# An antibody Fv against a *Mycolicibacterium iranicum* ANTAR domain-containing protein

The surface covered by the binder consisted of helical segments and adjoining loops of an ANTAR domain-containing protein from *Mycolicibacterium iranicum*. All structures and effects described here were computed rather than measured, and real binding may differ.

Target sequence: MYSVSHPDPLVRRNIDIAIGIIVGRRRCSEDQAFREIASVAHKTGCPLGETADALIAFARVDQPHARCADRTWADLF

Starting Fv: VH: QVQLQQPGTDLVKPGASVKLSCKASGYTFTDFAMHWVKQRPGQGLEWIGNIVPLYVFVNQNEKFKNKATLTVDKSSSTAYMHLSSLTSEDSAVYYCAINYYGTTYWGQGTTLTVSS VL: DIVMTQSQKFMSTSVGDRVSVTCKASQNVKKFVAWYQQKPGQSPKALIYSATSRHSGVPDRFTGSGSGTDFTLTISDVQSEDLTEYFCEQLDELPDTFGGGTKLEIK

Residues are numbered sequentially along each chain, and those of the binder are marked heavy or light. At the start, CDR-H2 lay over target Arg12, Ile15, Phe34 and Arg35. CDR-H1 and CDR-H3 met the target from His42 to Glu50, while the light chain gathered around target His42 and Lys43. Each round tested a mutation on the best design so far, called the reference.

## Aromatic side chains of the interface

In round 1, the binder carrying heavy Y55F was predicted to attach about as firmly as the reference, which stayed unchanged. Phenylalanine rested against target Arg12, Ile15 and Phe34 just as tyrosine had, suggesting that the hydroxyl added little at this CDR-H2 position.

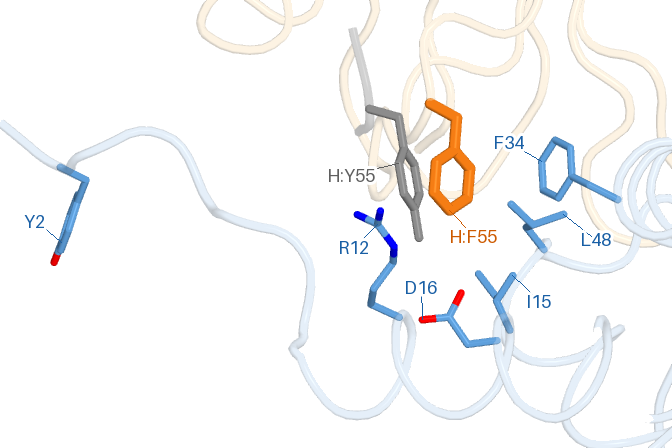
Heavy Y55F, with the old side chain in gray, the new one in orange and target residues, including Arg12, Ile15 and Phe34, in blue. The close-ups each come from a single predicted structure, whose polar contacts are dashed; only those that persist from model to model count as bonds in the text.

In round 2, the predicted affinity conferred by heavy F32L trailed that of the reference, and the mutation was dropped. This CDR-H1 residue touched target Pro47 before and after. Aromatic faces stack well on proline, and the shorter, branched leucine probably covered that ring less fully.

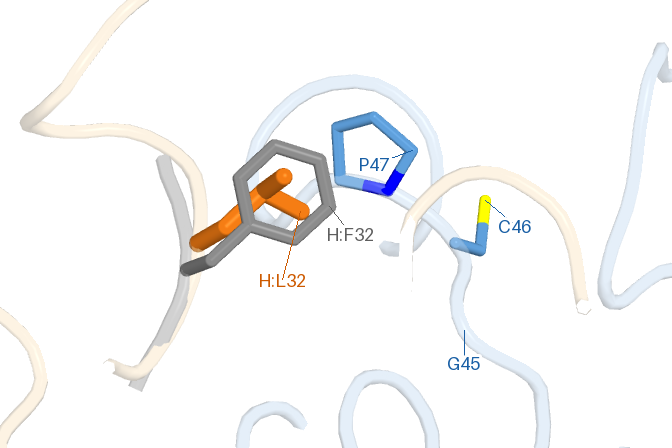
Heavy F32L beside target Gly45, Cys46 and Pro47.

With heavy F32M in round 3, computed affinity was roughly preserved, and the reference stood. Methionine kept the contact with target Pro47, perhaps because it is longer and more flexible than leucine. Elsewhere, heavy Asp31 gained packing on target Leu48 and a hydrogen bond to the target Gly49 backbone, and heavy Phe57 reached target Ala38. In exchange, heavy His35 and Asn59 lost their hydrogen bonds to target His42 and Arg35, respectively, and heavy Tyr55 left target Arg12.

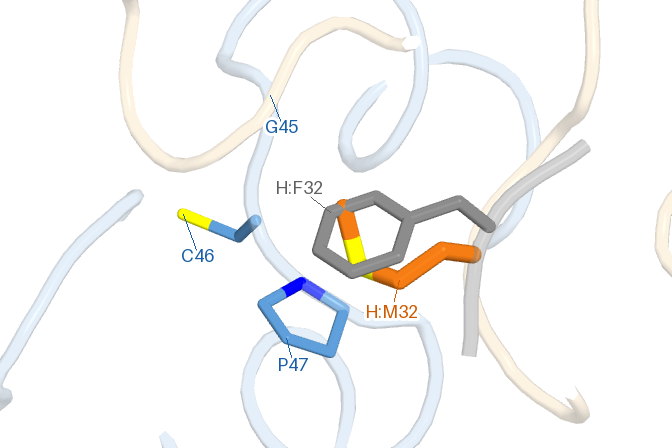
Heavy F32M beside target Gly45, Cys46 and Pro47.

Carrying light F32N in round 4, the binder was expected to attach less firmly, so phenylalanine stayed in CDR-L1. Asparagine still touched target Lys43, but light Leu91 lost contact with that lysine, and heavy His35 lost its hydrogen bond to target His42. A small amide was probably a poor substitute for a ring against the lysine's hydrocarbon stem.

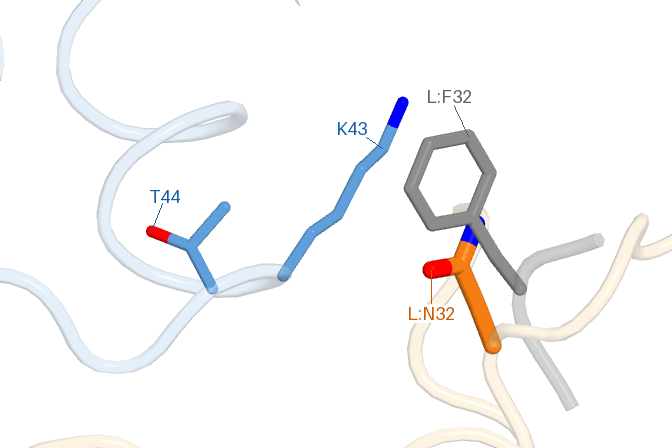
Light F32N with target Lys43 and Thr44.

In round 5, the modelled affinity conferred by heavy Y55R about equalled that of the reference, and the mutation was not adopted. Arginine gave up contact with target Arg12 and Ile15, kept target Phe34 and formed a salt bridge with target Asp16. Heavy Val52 also came against target Phe34 and Leu48. These gains apparently offset the lost ring packing.

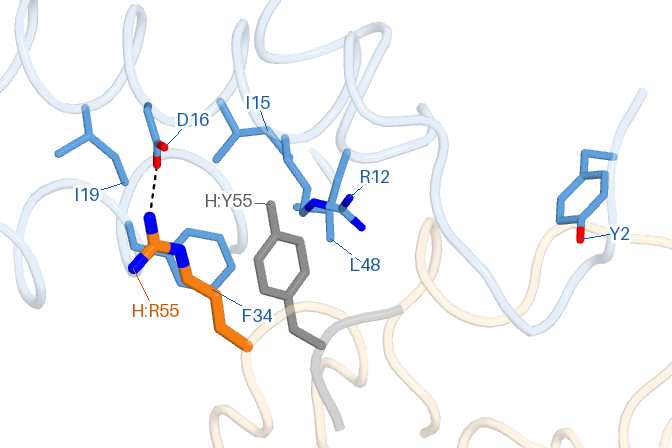
Heavy Y55R among target Arg12, Ile15, Asp16, Phe34 and Leu48.

## The target's helix end and adjoining loop

When heavy Y101K was made in round 6, predicted affinity slipped, and tyrosine was retained. The backbone hydrogen bond from this CDR-H3 residue to target Gly45 survived. However, lysine reproduced neither the tyrosine's packing on target Pro47 and Glu50 nor its hydrogen bond to that glutamate, and no salt bridge formed in their place. A new contact between heavy Val52 and target Leu48 apparently did not compensate.

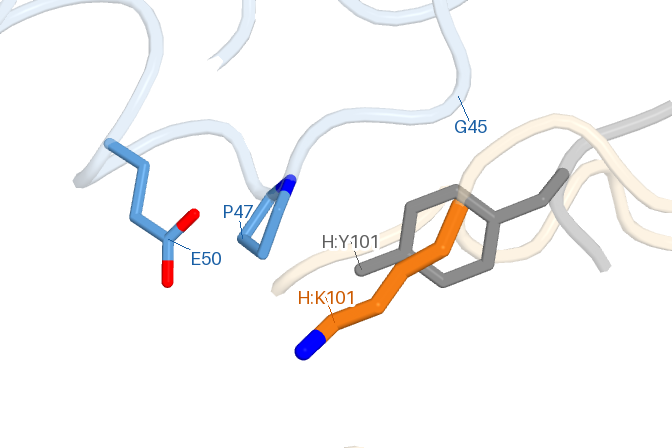
Heavy Y101K with target Gly45, Pro47 and Glu50.

In round 7, the binder carrying heavy F32D was predicted to hold the target less firmly and was set aside. Aspartate still touched target Pro47 and added a hydrogen bond to the target Leu48 backbone, but the binder shifted. Heavy His35 and Asn99 lost their hydrogen bonds to target His42, as did heavy Asn59 to target Arg35. Accommodating a charge here seemed to disturb the wider interface.

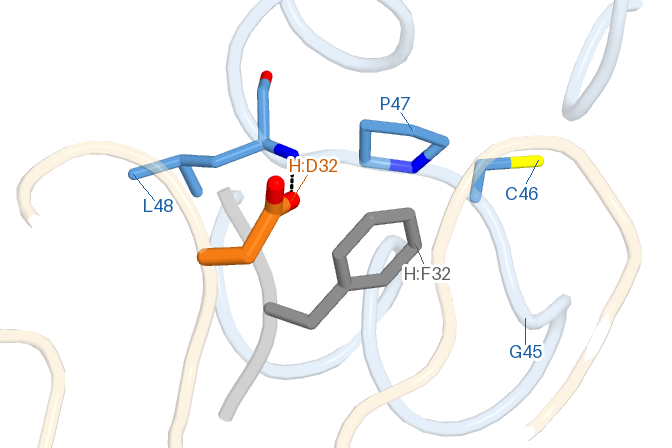
Heavy F32D beside target Gly45 through Leu48.

In round 8, the computed affinity with light L91S fell short of the reference, which was kept. Leucine in CDR-L3 had rested against target His42 and Lys43, whereas serine only grazed them. The small polar side chain probably left a gap at the end of the target helix.

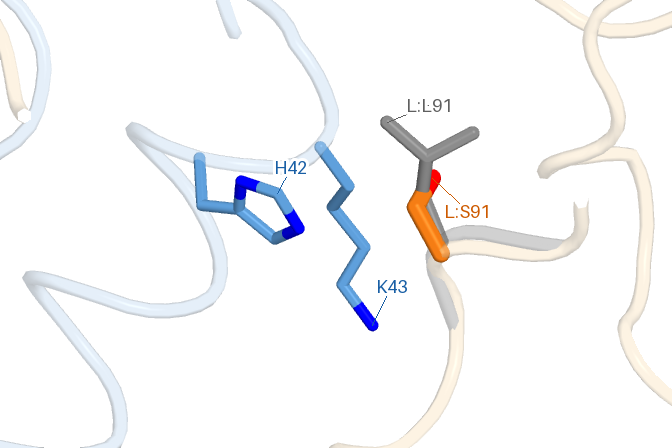
Light L91S near target His42 and Lys43, with the old binder superimposed on the new pose.

With light F32Q in round 9, expected affinity declined, and the mutation was discarded. Like asparagine, glutamine kept contact with target Lys43 while light Leu91 lost it. Since the longer amide also fell short, the position seemed to need the ring's broad nonpolar face as well as its reach.

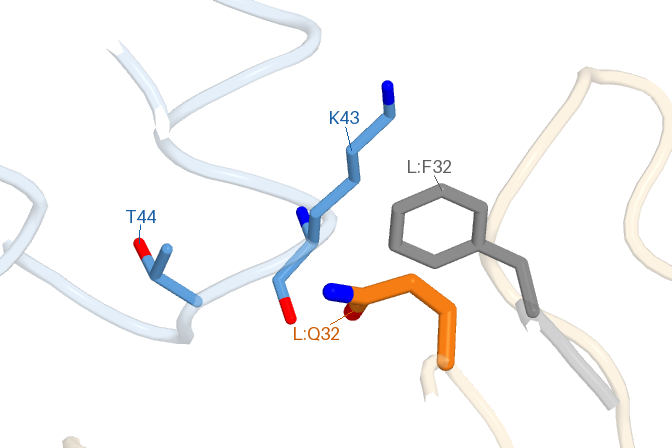
Light F32Q with target Lys43 and Thr44.

Carrying heavy N99Q in round 10, the binder was modelled as attaching less firmly, so asparagine remained in CDR-H3. It had hydrogen-bonded to the backbone of target His42 and lain against target Gly45. Glutamine still bonded to that histidine, but the backbone bond and the glycine contact were gone, suggesting that the extra methylene spoiled a close fit.

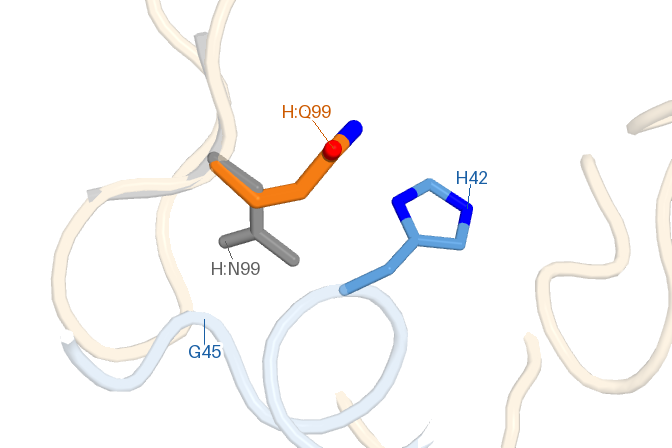
Heavy N99Q near target His42 and Gly45, with the old binder superimposed on the new pose.

In round 11, the predicted affinity conferred by light L91T trailed that of the reference, and leucine stayed. Threonine maintained contact with target His42 but not Lys43. Together with the serine result, this suggested a need for a larger, nonpolar side chain.

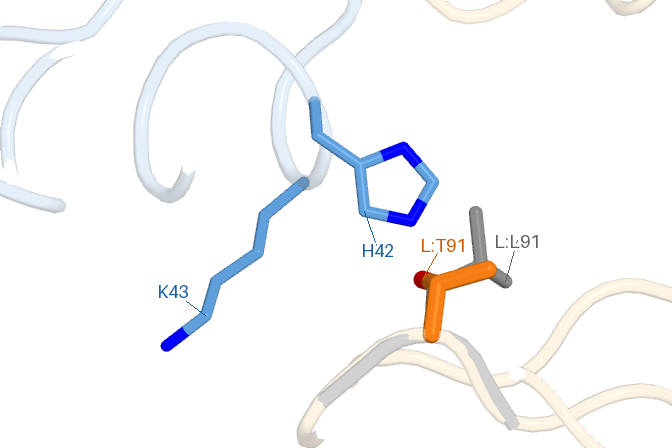
Light L91T near target His42 and Lys43, with the old binder superimposed on the new pose.

When heavy F32P was made in round 12, computed affinity fell steeply, and the mutation was rejected. Where phenylalanine had covered target Pro47, proline made no lasting contact. The binder shifted, and neighbouring heavy Asp31 lost its backbone hydrogen bond with target Leu48. Proline restricts the main chain, so it probably distorted CDR-H1 besides removing the aromatic ring.

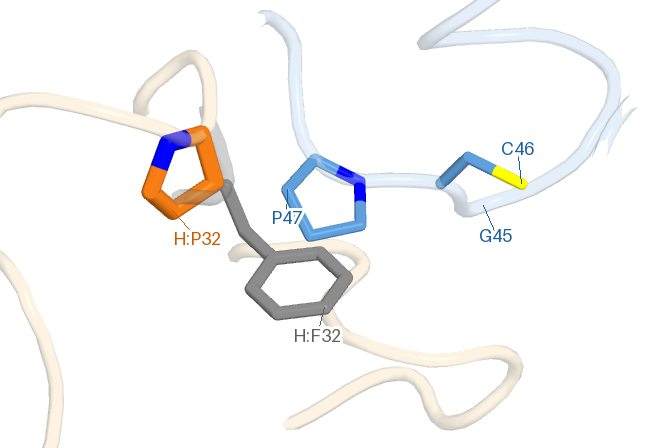
Heavy F32P beside target Gly45, Cys46 and Pro47.

## CDR-H2 and CDR-H1

In round 13, the binder carrying heavy P53T was predicted to attach more firmly and became the reference. Neither proline nor threonine made steady contact with the target, so the contacts did not explain the gain. Removing the proline's constraint may have let CDR-H2 settle more favorably.

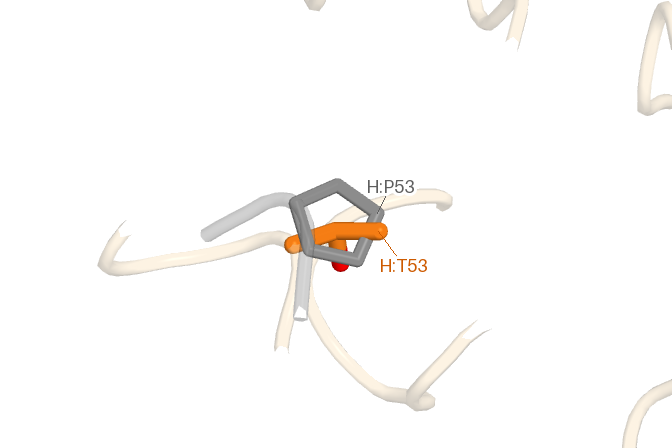
Heavy P53T, with no target residue close enough to be drawn.

In round 14, the modelled affinity with heavy L54D lagged behind that of the new reference, and the mutation was dropped. Leucine had nestled against target Pro7, Arg12 and Leu48, with its backbone hydrogen-bonded to that arginine. Aspartate merely brushed target Pro7. Light Leu94 gained contact with target His42, and heavy Lys74 no longer sat near the like-charged target Arg12, but the lost contacts of the leucine apparently mattered more.

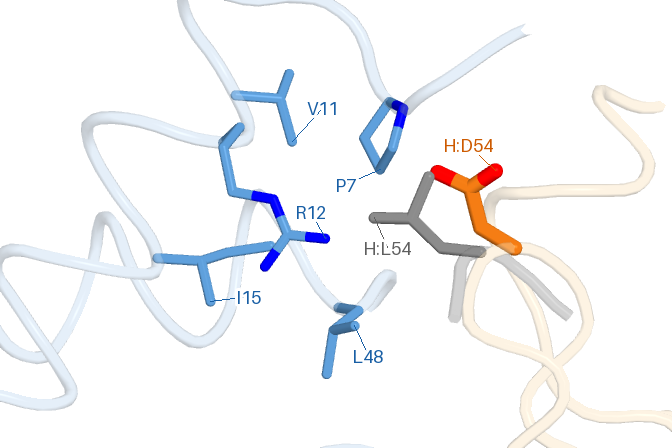
Heavy L54D among target Pro7, Val11, Arg12, Ile15 and Leu48.

With heavy D31N in round 15, predicted affinity was essentially preserved, and the reference stood. Both residues lay against target Pro47 and made the same backbone hydrogen bond with target Leu48. Neither interaction required a negative charge, which probably explained the tolerance.

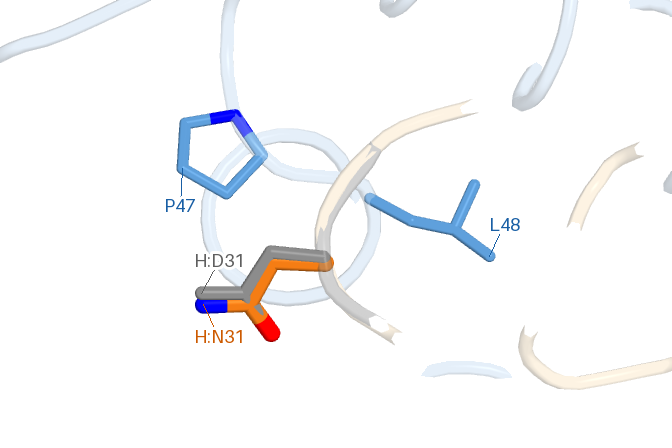
Heavy D31N with target Pro47 and Leu48.

Carrying heavy H35R in round 16, the binder was expected to attach more firmly, and the mutation joined heavy P53T in the reference. Arginine in CDR-H1 stayed against target His42, though without the hydrogen bond that histidine had made. Meanwhile, heavy Gly102 gained a backbone-to-backbone hydrogen bond with target Thr44. The longer side chain may therefore have helped indirectly, by adjusting how CDR-H3 met the helix end.

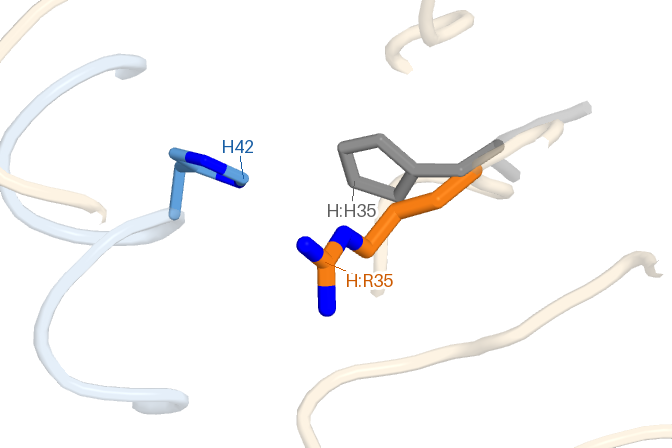
Heavy H35R beside target His42.

## The interface as a whole

The best design carried heavy P53T+H35R. It was predicted to bind far better than the starting Fv, with moderate confidence in the modelled interface.

Final Fv: VH: QVQLQQPGTDLVKPGASVKLSCKASGYTFTDFAMRWVKQRPGQGLEWIGNIVTLYVFVNQNEKFKNKATLTVDKSSSTAYMHLSSLTSEDSAVYYCAINYYGTTYWGQGTTLTVSS VL: DIVMTQSQKFMSTSVGDRVSVTCKASQNVKKFVAWYQQKPGQSPKALIYSATSRHSGVPDRFTGSGSGTDFTLTISDVQSEDLTEYFCEQLDELPDTFGGGTKLEIK

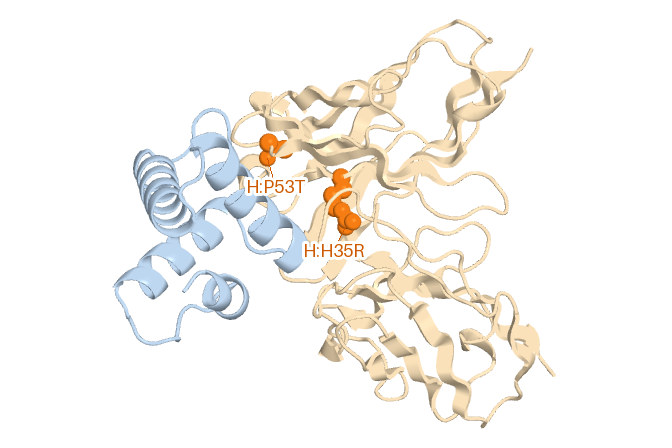
The final complex, with the target in pale blue, the binder in pale orange and the side chains of heavy P53T+H35R as orange spheres.

Overall, the predictions favored a binder that closely followed the target from His42 to Glu50. Heavy Asp31, Tyr101 and Gly102 paired with the target's main chain through their own backbones, and heavy Asn99 bonded to it through a short amide. Target Pro47 was best covered by rings at heavy 32 and 101, although methionine also served at heavy 32. Target Lys43 favored bulky nonpolar neighbours at light 32 and 91, and formed a salt bridge with light Asp92, which was never varied. Arginine was preferred to histidine at heavy 35, threonine to proline at heavy 53 and leucine to aspartate at heavy 54, while heavy 55 accepted either a ring or arginine and heavy 31 needed no charge. The predictions argued against replacing the nonpolar residues at heavy 54, light 32 or light 91 with polar ones, lengthening heavy 99, placing lysine at heavy 101, or putting leucine, aspartate or especially proline at heavy 32.